Researcher: What is the target, and where does the binder sit?

Modeller: It is the C2 domain of human cytosolic phospholipase A2 zeta. A 64-residue minibinder lays its strand between target strands, while its helices cover neighbouring strands and loops. All structures and effects here are computed predictions, judged at the interface rather than measured.

Researcher: The target sequence is EKRGPLWRHWRRETYPYYDLQVKVLRATNIRGTDLLSKADCYVQLWLPTASPSPAQTRIVANCSDPEWNETFHYQIHGAVKNVLELTLYDKDILGSDQLSLLLFDLRSLKCGQPHKHTF

The starting binder is EEVESGGRPLRIIATARPAVPSPGQRRRVRRIAKAAFYRRLRRPEELSPEEIEEFYRALRAEDQ

Backbone model:
């Protein structure tokens, strides 16, 4: 069923769902794990309460100050504890090395207002 | 050069706006949120009684 009765739809003004947009801008001063080259960085995003699997940005090769400017979308339930997990990785020949794990609790957001955050 | 030896500043912009999901989207979001909660419930020491109660209350209210 695509929808319930119309009056129930409109009478649920306190509906607890939100569209979340996360734009991953950039990182600065990233040191790679190799002495002779800069990091090949990407950011993995996971919001376990809104997605069954993580997503990631593209890789910005050989750069200490990568810029992604990539946007990710989630549909969230506002009544549960939503904590976005952001992980910086350095992509190497043998795999990826985790540089940072950063947590962002979505309760800090004010509805409708873009929130700039620097970890 | 504002370099902090202990940090690697990552900058993001996050915006949340009210939504009215379709019934299908609502079912998906509820299923995913419930699954995430049950994984945490296997380690109950990480959840307060208030968090547990709020979670169940929210899910039950949505069934109506």
């Amino acid at each position: 069923e695509k929808r319930g009765p119309l009056w129930r739809h409109w009478r649920r003004e306190t509906y607890p769902y939100y569209d979340l947009q996360v734009k991953v801008l950039r990182a600065t001063n990233i040191r790679g794990t190799d002495l002779l080259s800069k990091a090949d960085c990407y950011v993995q995003l996971w919001l376990p309460t809104a997605s069954p699997s993580p997503a990631q940005t593209r890789i910005v090769a050989n750069c200490s100050d990568p810029e992604w400017n990539e946007t990710f979308h989630y549909q969230i339930h506002g009544a549960v504890k939503n904590v976005l997990e952001l992980t910086l990785y350095d992509k190497d020949i043998l795999g990826s090395d985790q540089l940072s794990l950063l947590l962002f609790d979505l309760r800090s957001l004010k509805c409708g207002q873009p929130h700039k955050h620097t970890f | 050069e504002e370099v902090e030896s202990g940090g690697r500043p990552l900058r993001i912009i996050a915006t949340a706006r009210p939504a009215v999901p379709s019934p299908g989207q609502r079912r998906r979001v509820r299923r995913i949120a419930k699954a995430a909660f049950y994984r945490r419930l296997r380690r109950p020491e990480e959840l307060s009684p208030e968090e547990i109660e709020e979670f169940y209350r929210a899910l039950r209210a949505e069934d109506q």

What does the binder mutation E62L, in the second helix, do?

Modeller: It gives a predicted gain and becomes the baseline. Glutamate lies against target Y17 and hydrogen-bonds to it; leucine instead meets target H77 and V80, while binder R30 takes up a bond to Y17. Binder A58 also replaces F55 against target V80. A nonpolar side chain plausibly suits this patch, especially as the tyrosine keeps a polar partner.

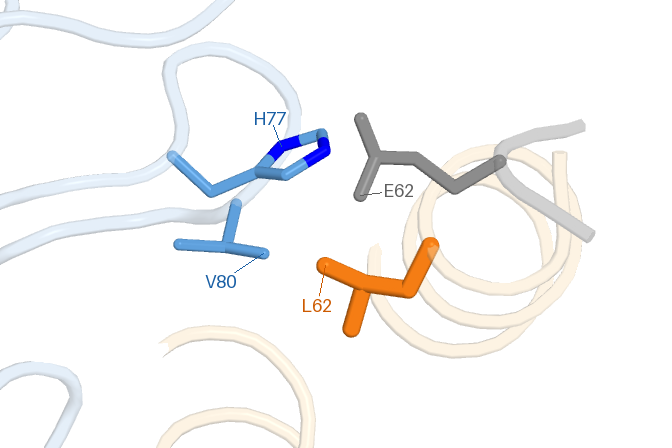
E62L beside target H77 and V80, with the old binder overlaid on the new pose, the old side chain gray, the new orange and target residues blue. The close-ups each come from a single predicted structure, whose polar contacts are dashed; the text goes by what most predictions agree on, which may be fewer bonds.

Researcher: What about I13Y, in the binder's strand?

Modeller: The prediction is about level, so isoleucine stays. Both residues touch target L25, P114 and K116 and share a backbone bond with K23. Neighbouring binder I12 gains contact with target F104 and H117, without evident benefit.

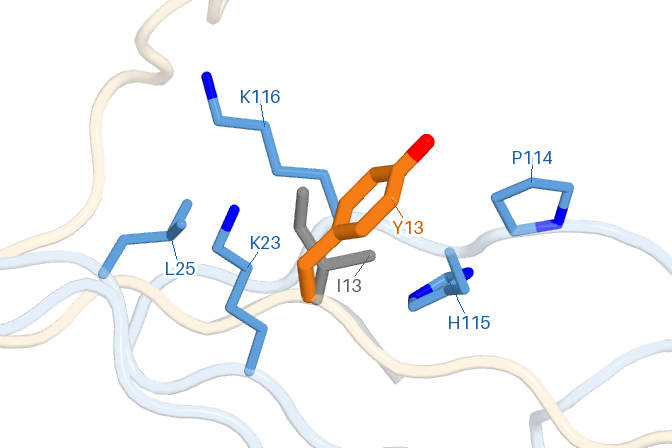
I13Y among target K23, L25, P114 and K116.

Researcher: And I12L, next door?

Modeller: No real change is predicted, and the baseline stands. Leucine keeps isoleucine's contacts with target L86 and F119 and its backbone bond to H117, and also leans on F104 and H117. Either isomer seems adequate for this largely hydrophobic pocket.

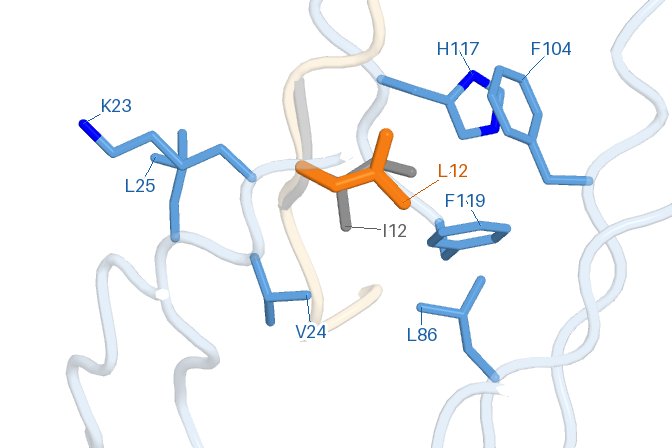
I12L with target L86, F104, H117 and F119.

Researcher: Farther along the strand, how does R17F fare?

Modeller: It comes out even and is not kept. The backbone bond to target D19 survives, and phenylalanine adds contact with G112, while binder V29 loses target H77. The backbone may matter more here than the charge.

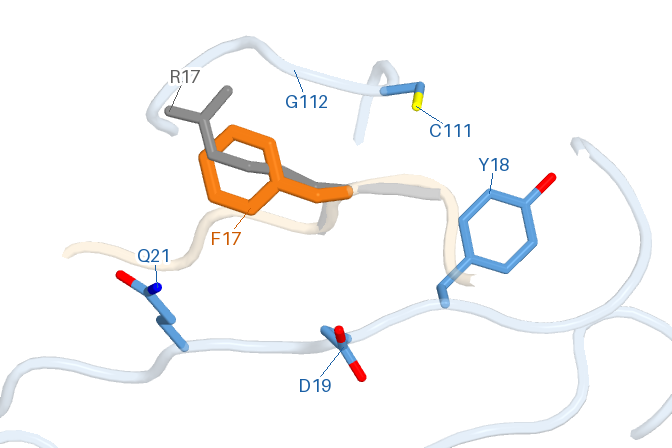
R17F near target D19 and G112.

Researcher: What happens with G6Y, in the loop before the strand?

Modeller: Essentially nothing in the prediction, so glycine remains. It only grazes target R31, and tyrosine finds no consistent partner, which probably leaves the ring with little to contribute.

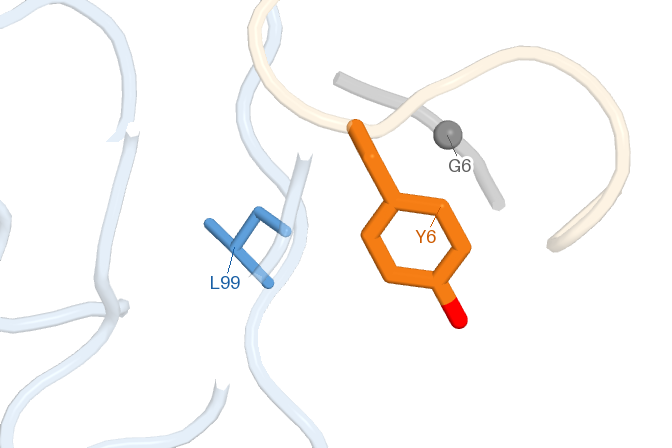
G6Y and target L99, with the old binder overlaid on the new pose.

Researcher: Back in the strand, what does A16Q do?

Modeller: The predicted effect is neutral, and alanine stays. Glutamine retains the backbone bond to target G112 and extends to Y18 and L109. There appears to be room for a longer side chain, but no reward for this one.

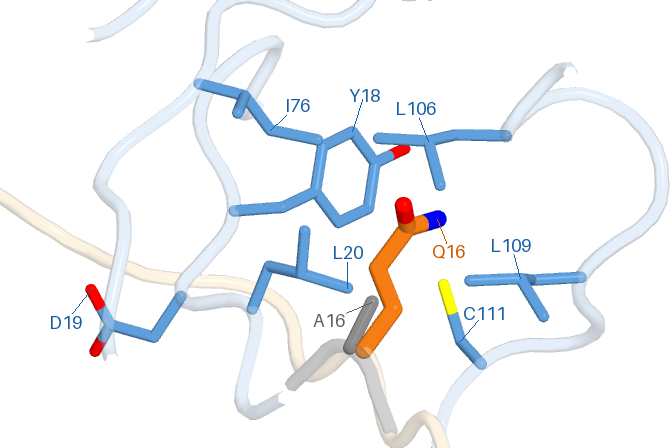
A16Q with target Y18, L109 and C111.

Researcher: How about Q25F, in the first helix?

Modeller: That is a predicted loss, so it is dropped. Phenylalanine keeps glutamine's contact with target Q75 and adds Y17, but elsewhere binder E54 loses its salt bridge to target R107. The ring may shift how the helices sit, though the local contacts don't explain the loss.

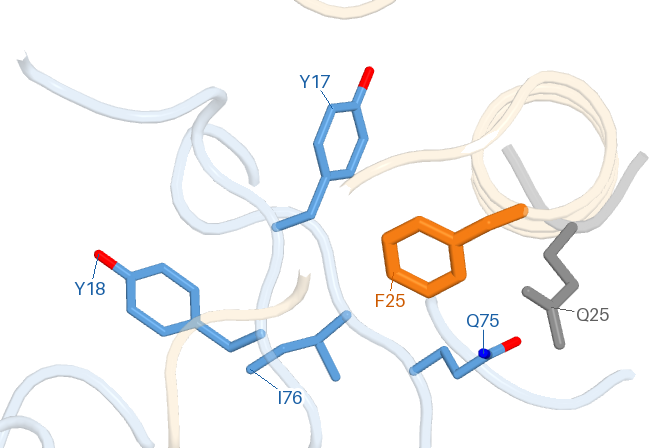
Q25F beside target Y17 and Q75.

Researcher: And P21L, in the loop following the strand?

Modeller: A predicted gain makes this variant the baseline. Proline touches target Y17; leucine keeps that contact, reaches Q75 and forms a backbone hydrogen bond to Y15. Removing proline's ring frees the backbone and supplies an amide hydrogen, which may help the loop fit. The bridge from binder E54 to target R107 disappears here too, so its absence alone is unlikely to explain Q25F.

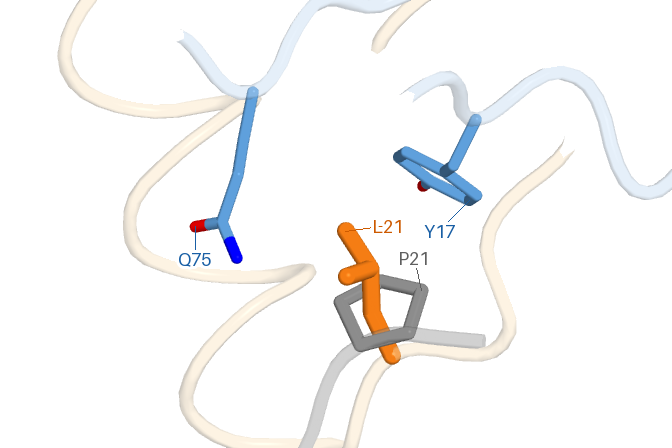
P21L beside target Y17 and Q75.

Researcher: What if the strand takes I12V and I13T together?

Modeller: The prediction hardly moves, and neither is carried forward. Valine keeps target F119 but loses V24, while threonine gives up L25, P114 and K116. Both backbone bonds persist, suggesting that strand pairing can tolerate smaller side chains here.

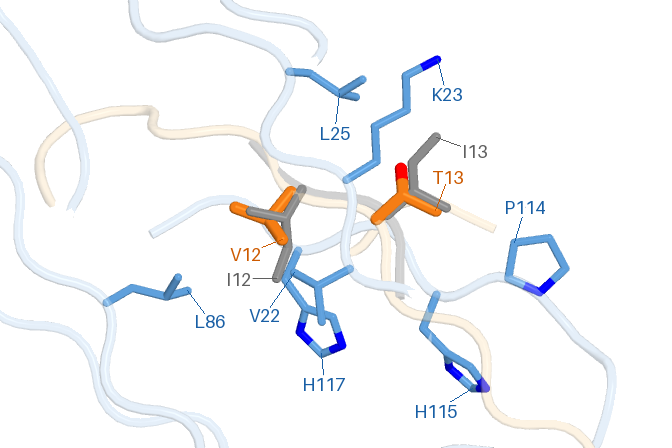
I12V and I13T among target K23, L25, P114 and H117.

Researcher: What comes of A33M, in the first helix?

Modeller: The result is a predicted loss, so alanine stays. It touches target T49, whereas methionine also reaches H77 and V80. However, binder V29 loses target I76 and H77, and binder L21 loses its bond to target Y15. The longer side chain may wedge its neighbours away.

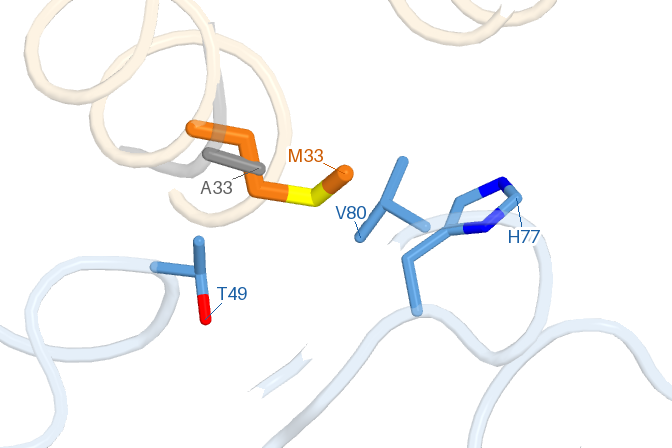
A33M with target T49, H77 and V80.

Researcher: And A14S, in the middle of the strand?

Modeller: It is a predicted tie, leaving the baseline alone. Serine preserves the contact with target L109 and the backbone bond to H115, and adds a hydrogen bond to H117. That bond may merely repay the cost of taking a hydroxyl out of water. Binder L10 also loses target V43 and F119.

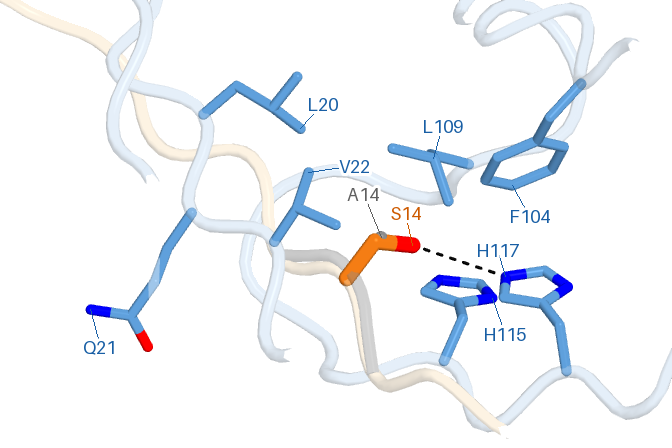
A14S near target L109, H115 and H117.

Researcher: How does I12L behave now that the baseline includes P21L?

Modeller: Again there is no appreciable predicted change, and isoleucine remains. Leucine trades target V24 for L86, F104 and H117 while keeping F119. Touching more of this pocket does not seem sufficient for a gain.

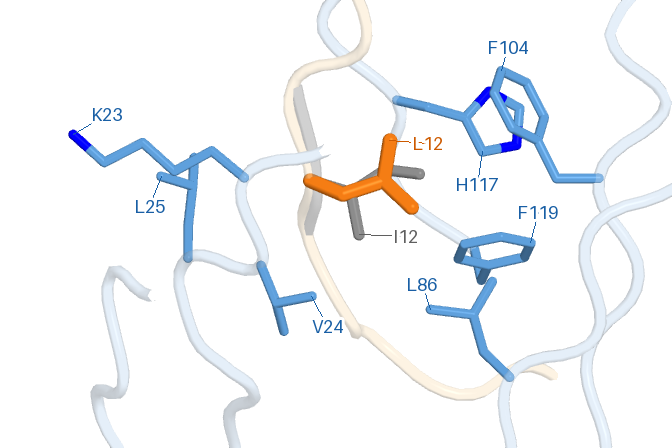
I12L among target V24, L86, F104, H117 and F119.

Researcher: What about V29L with I32V, both in the first helix?

Modeller: Together they are predicted to be neutral and are not adopted. Leucine meets the same target residues as V29: Y17, Q75, I76 and H77. At binder position 32, valine keeps target A50 and S51 and adds P52. These conservative swaps appear to preserve the helix's nonpolar face.

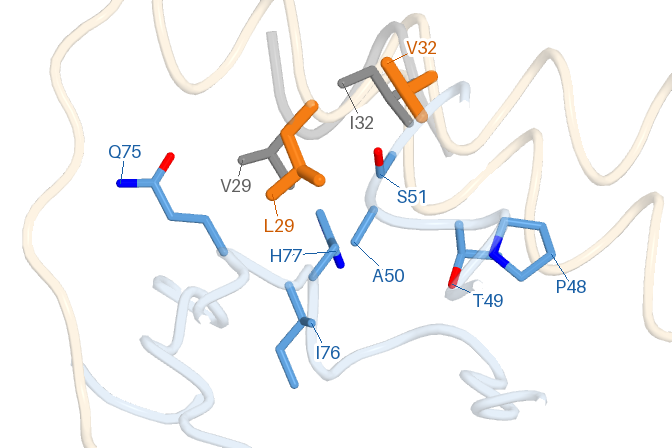
V29L and I32V with target A50, S51, Q75, I76 and H77.

Researcher: And I12M in the strand, with F37I in the first helix?

Modeller: This pair brings a predicted gain, and both enter the baseline. Flexible methionine leaves target V24, keeps F119 and reaches L84, F104 and H117. At binder position 37, phenylalanine rests against target T49 and V80, whereas isoleucine only brushes V80. Binder E54 also regains its bridge to target R107. Better pocket filling or relief of crowding could be responsible; this variant cannot separate them.

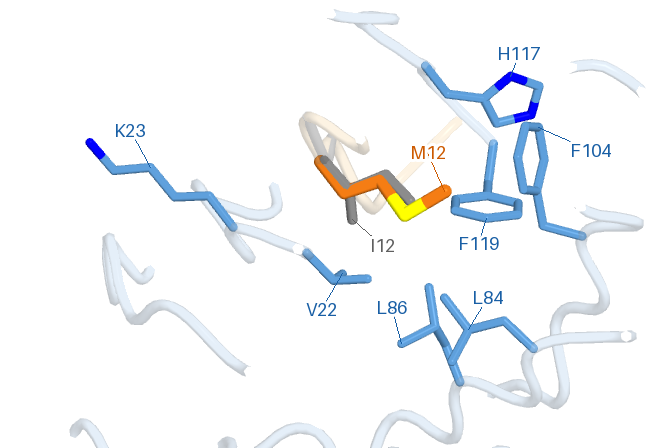
I12M with target L84, F104, H117 and F119.

Researcher: What follows from L21I in the loop and L62E in the second helix?

Modeller: A large predicted loss, so both leucines stay. Isoleucine retains target Y15 and Y17 but loses Q75. Glutamate leaves target V80, lies against P16 and Y17, and hydrogen-bonds to Y17 and H77. Meanwhile binder R30 loses its bond to target Y17, and binder A58 loses target V80. The E62L result suggests that restoring the charge contributes, although L21I may share the responsibility.

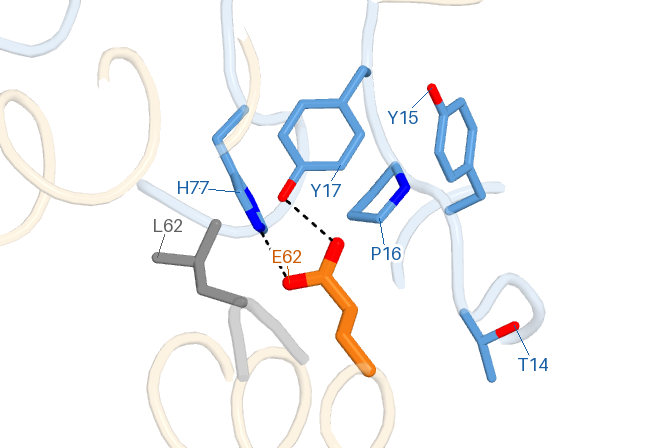
L62E near target P16, Y17 and H77, with the old binder overlaid on the new pose.

Researcher: How about M12I in the strand, with Q25E in the first helix?

Modeller: The variant is predicted to roughly match the baseline, which stays. Isoleucine keeps target F119 and the backbone bond, but no longer nestles against L84, F104 and H117. Glutamate hydrogen-bonds to target Q75, which glutamine now only skims. The mutations may offset each other, or methionine may matter little.

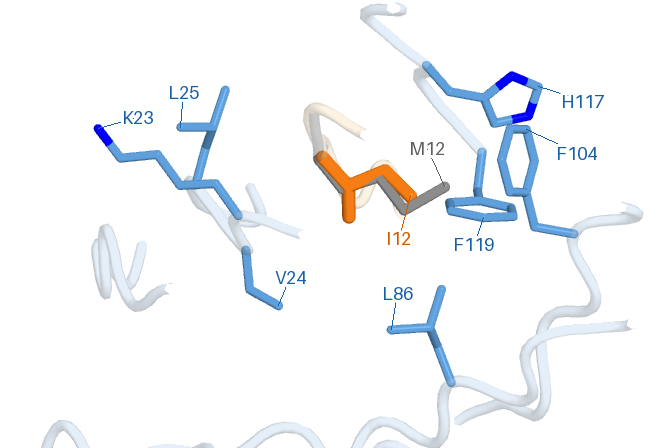
M12I with target F104, H117 and F119.

Researcher: What does P18Y do at the strand's end?

Modeller: It makes little predicted difference, so proline is retained. Both residues sit against target Y18 and C111, and the larger ring finds no new partner.

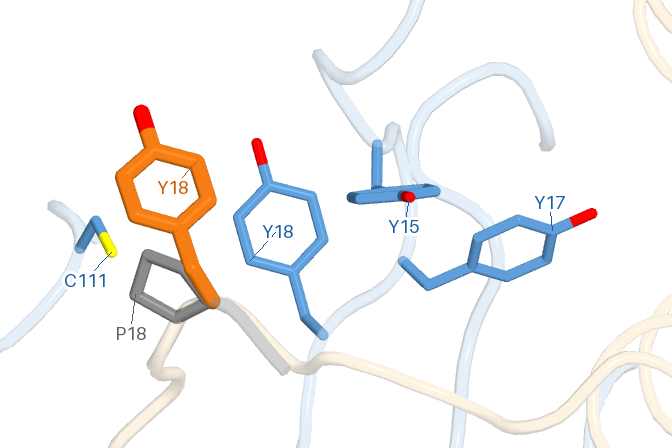
Binder mutation P18Y beside target Y18 and C111.

Researcher: And A36Q, in the first helix?

Modeller: Neither gain nor loss is predicted, and alanine stays. Glutamine touches the same target residues, P48 and T49, and its amide gains no hydrogen bond to the target.

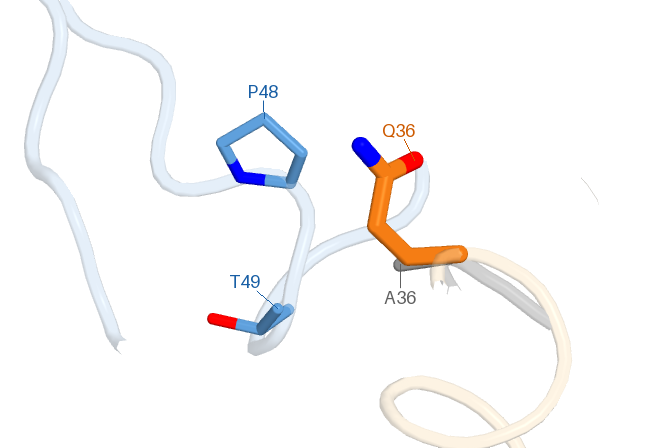
A36Q beside target P48 and T49.

Researcher: What about A19W, just after the strand, with A33N in the first helix?

Modeller: They produce a predicted loss and are set aside. Tryptophan keeps alanine's backbone bond to target Y17 and contacts with Y18 and D19, and adds Q75. Asparagine bonds to the backbone of Q75, where A33 only brushed target T49 and V80. Binder L21 loses both its bond to target Y15 and its contact with Q75. Crowding may displace that loop, but neither mutation can be singled out.

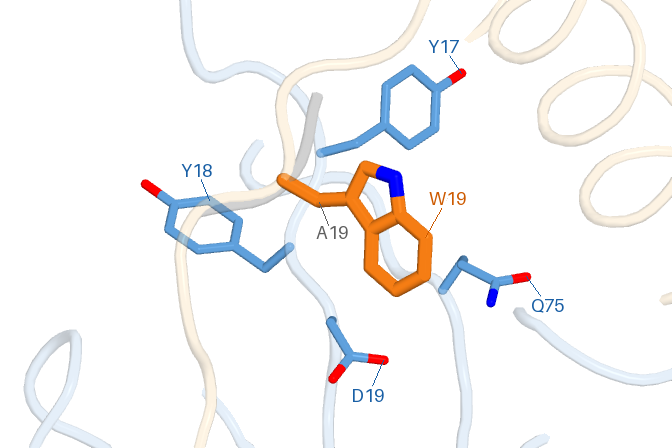
A19W among target Y17, Y18, D19 and Q75.

Researcher: Which variant is best overall?

Modeller: The one combining E62L, P21L, I12M and F37I, a large predicted gain over the start, with a confidently modelled interface. Its sequence is EEVESGGRPLRMIATARPAVLSPGQRRRVRRIAKAAIYRRLRRPEELSPEEIEEFYRALRALDQ

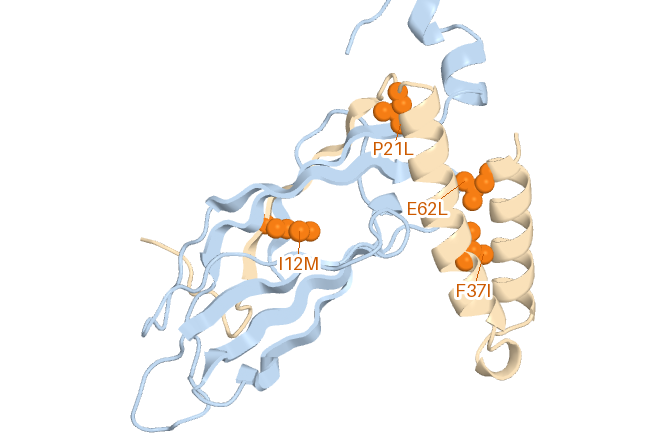
The whole final complex, with the target pale blue, the binder pale orange and side chains that differ from the start as orange spheres.

Researcher: So what does this target want from a binder?

Modeller: The predictions favor an extended segment, binder positions 9 to 19, whose backbone pairs with the target along Y17 to T28 on one side and G112 to F119 on the other. Hydrophobic side chains at binder positions 10 and 12 occupy the region around target L86, F104 and F119. The strand tolerates varied substitutions, and extra contacts there usually bring no gain.

The clearest preferences are leucine over proline at binder position 21, beside target Y17 and Q75, and leucine over glutamate at 62, against target H77 and V80, with binder R30 supplying the hydrogen bond to Y17. Aliphatic residues at binder positions 29 and 32 form the first helix's contact face, and M12 and I37 are favored as a pair.

The predictions argue against phenylalanine at binder position 25, methionine in place of the small alanine at 33, and the combinations L21I with L62E and A19W with A33N. Each makes new contacts while existing ones disappear elsewhere, so a side chain is best judged by what happens to the whole interface.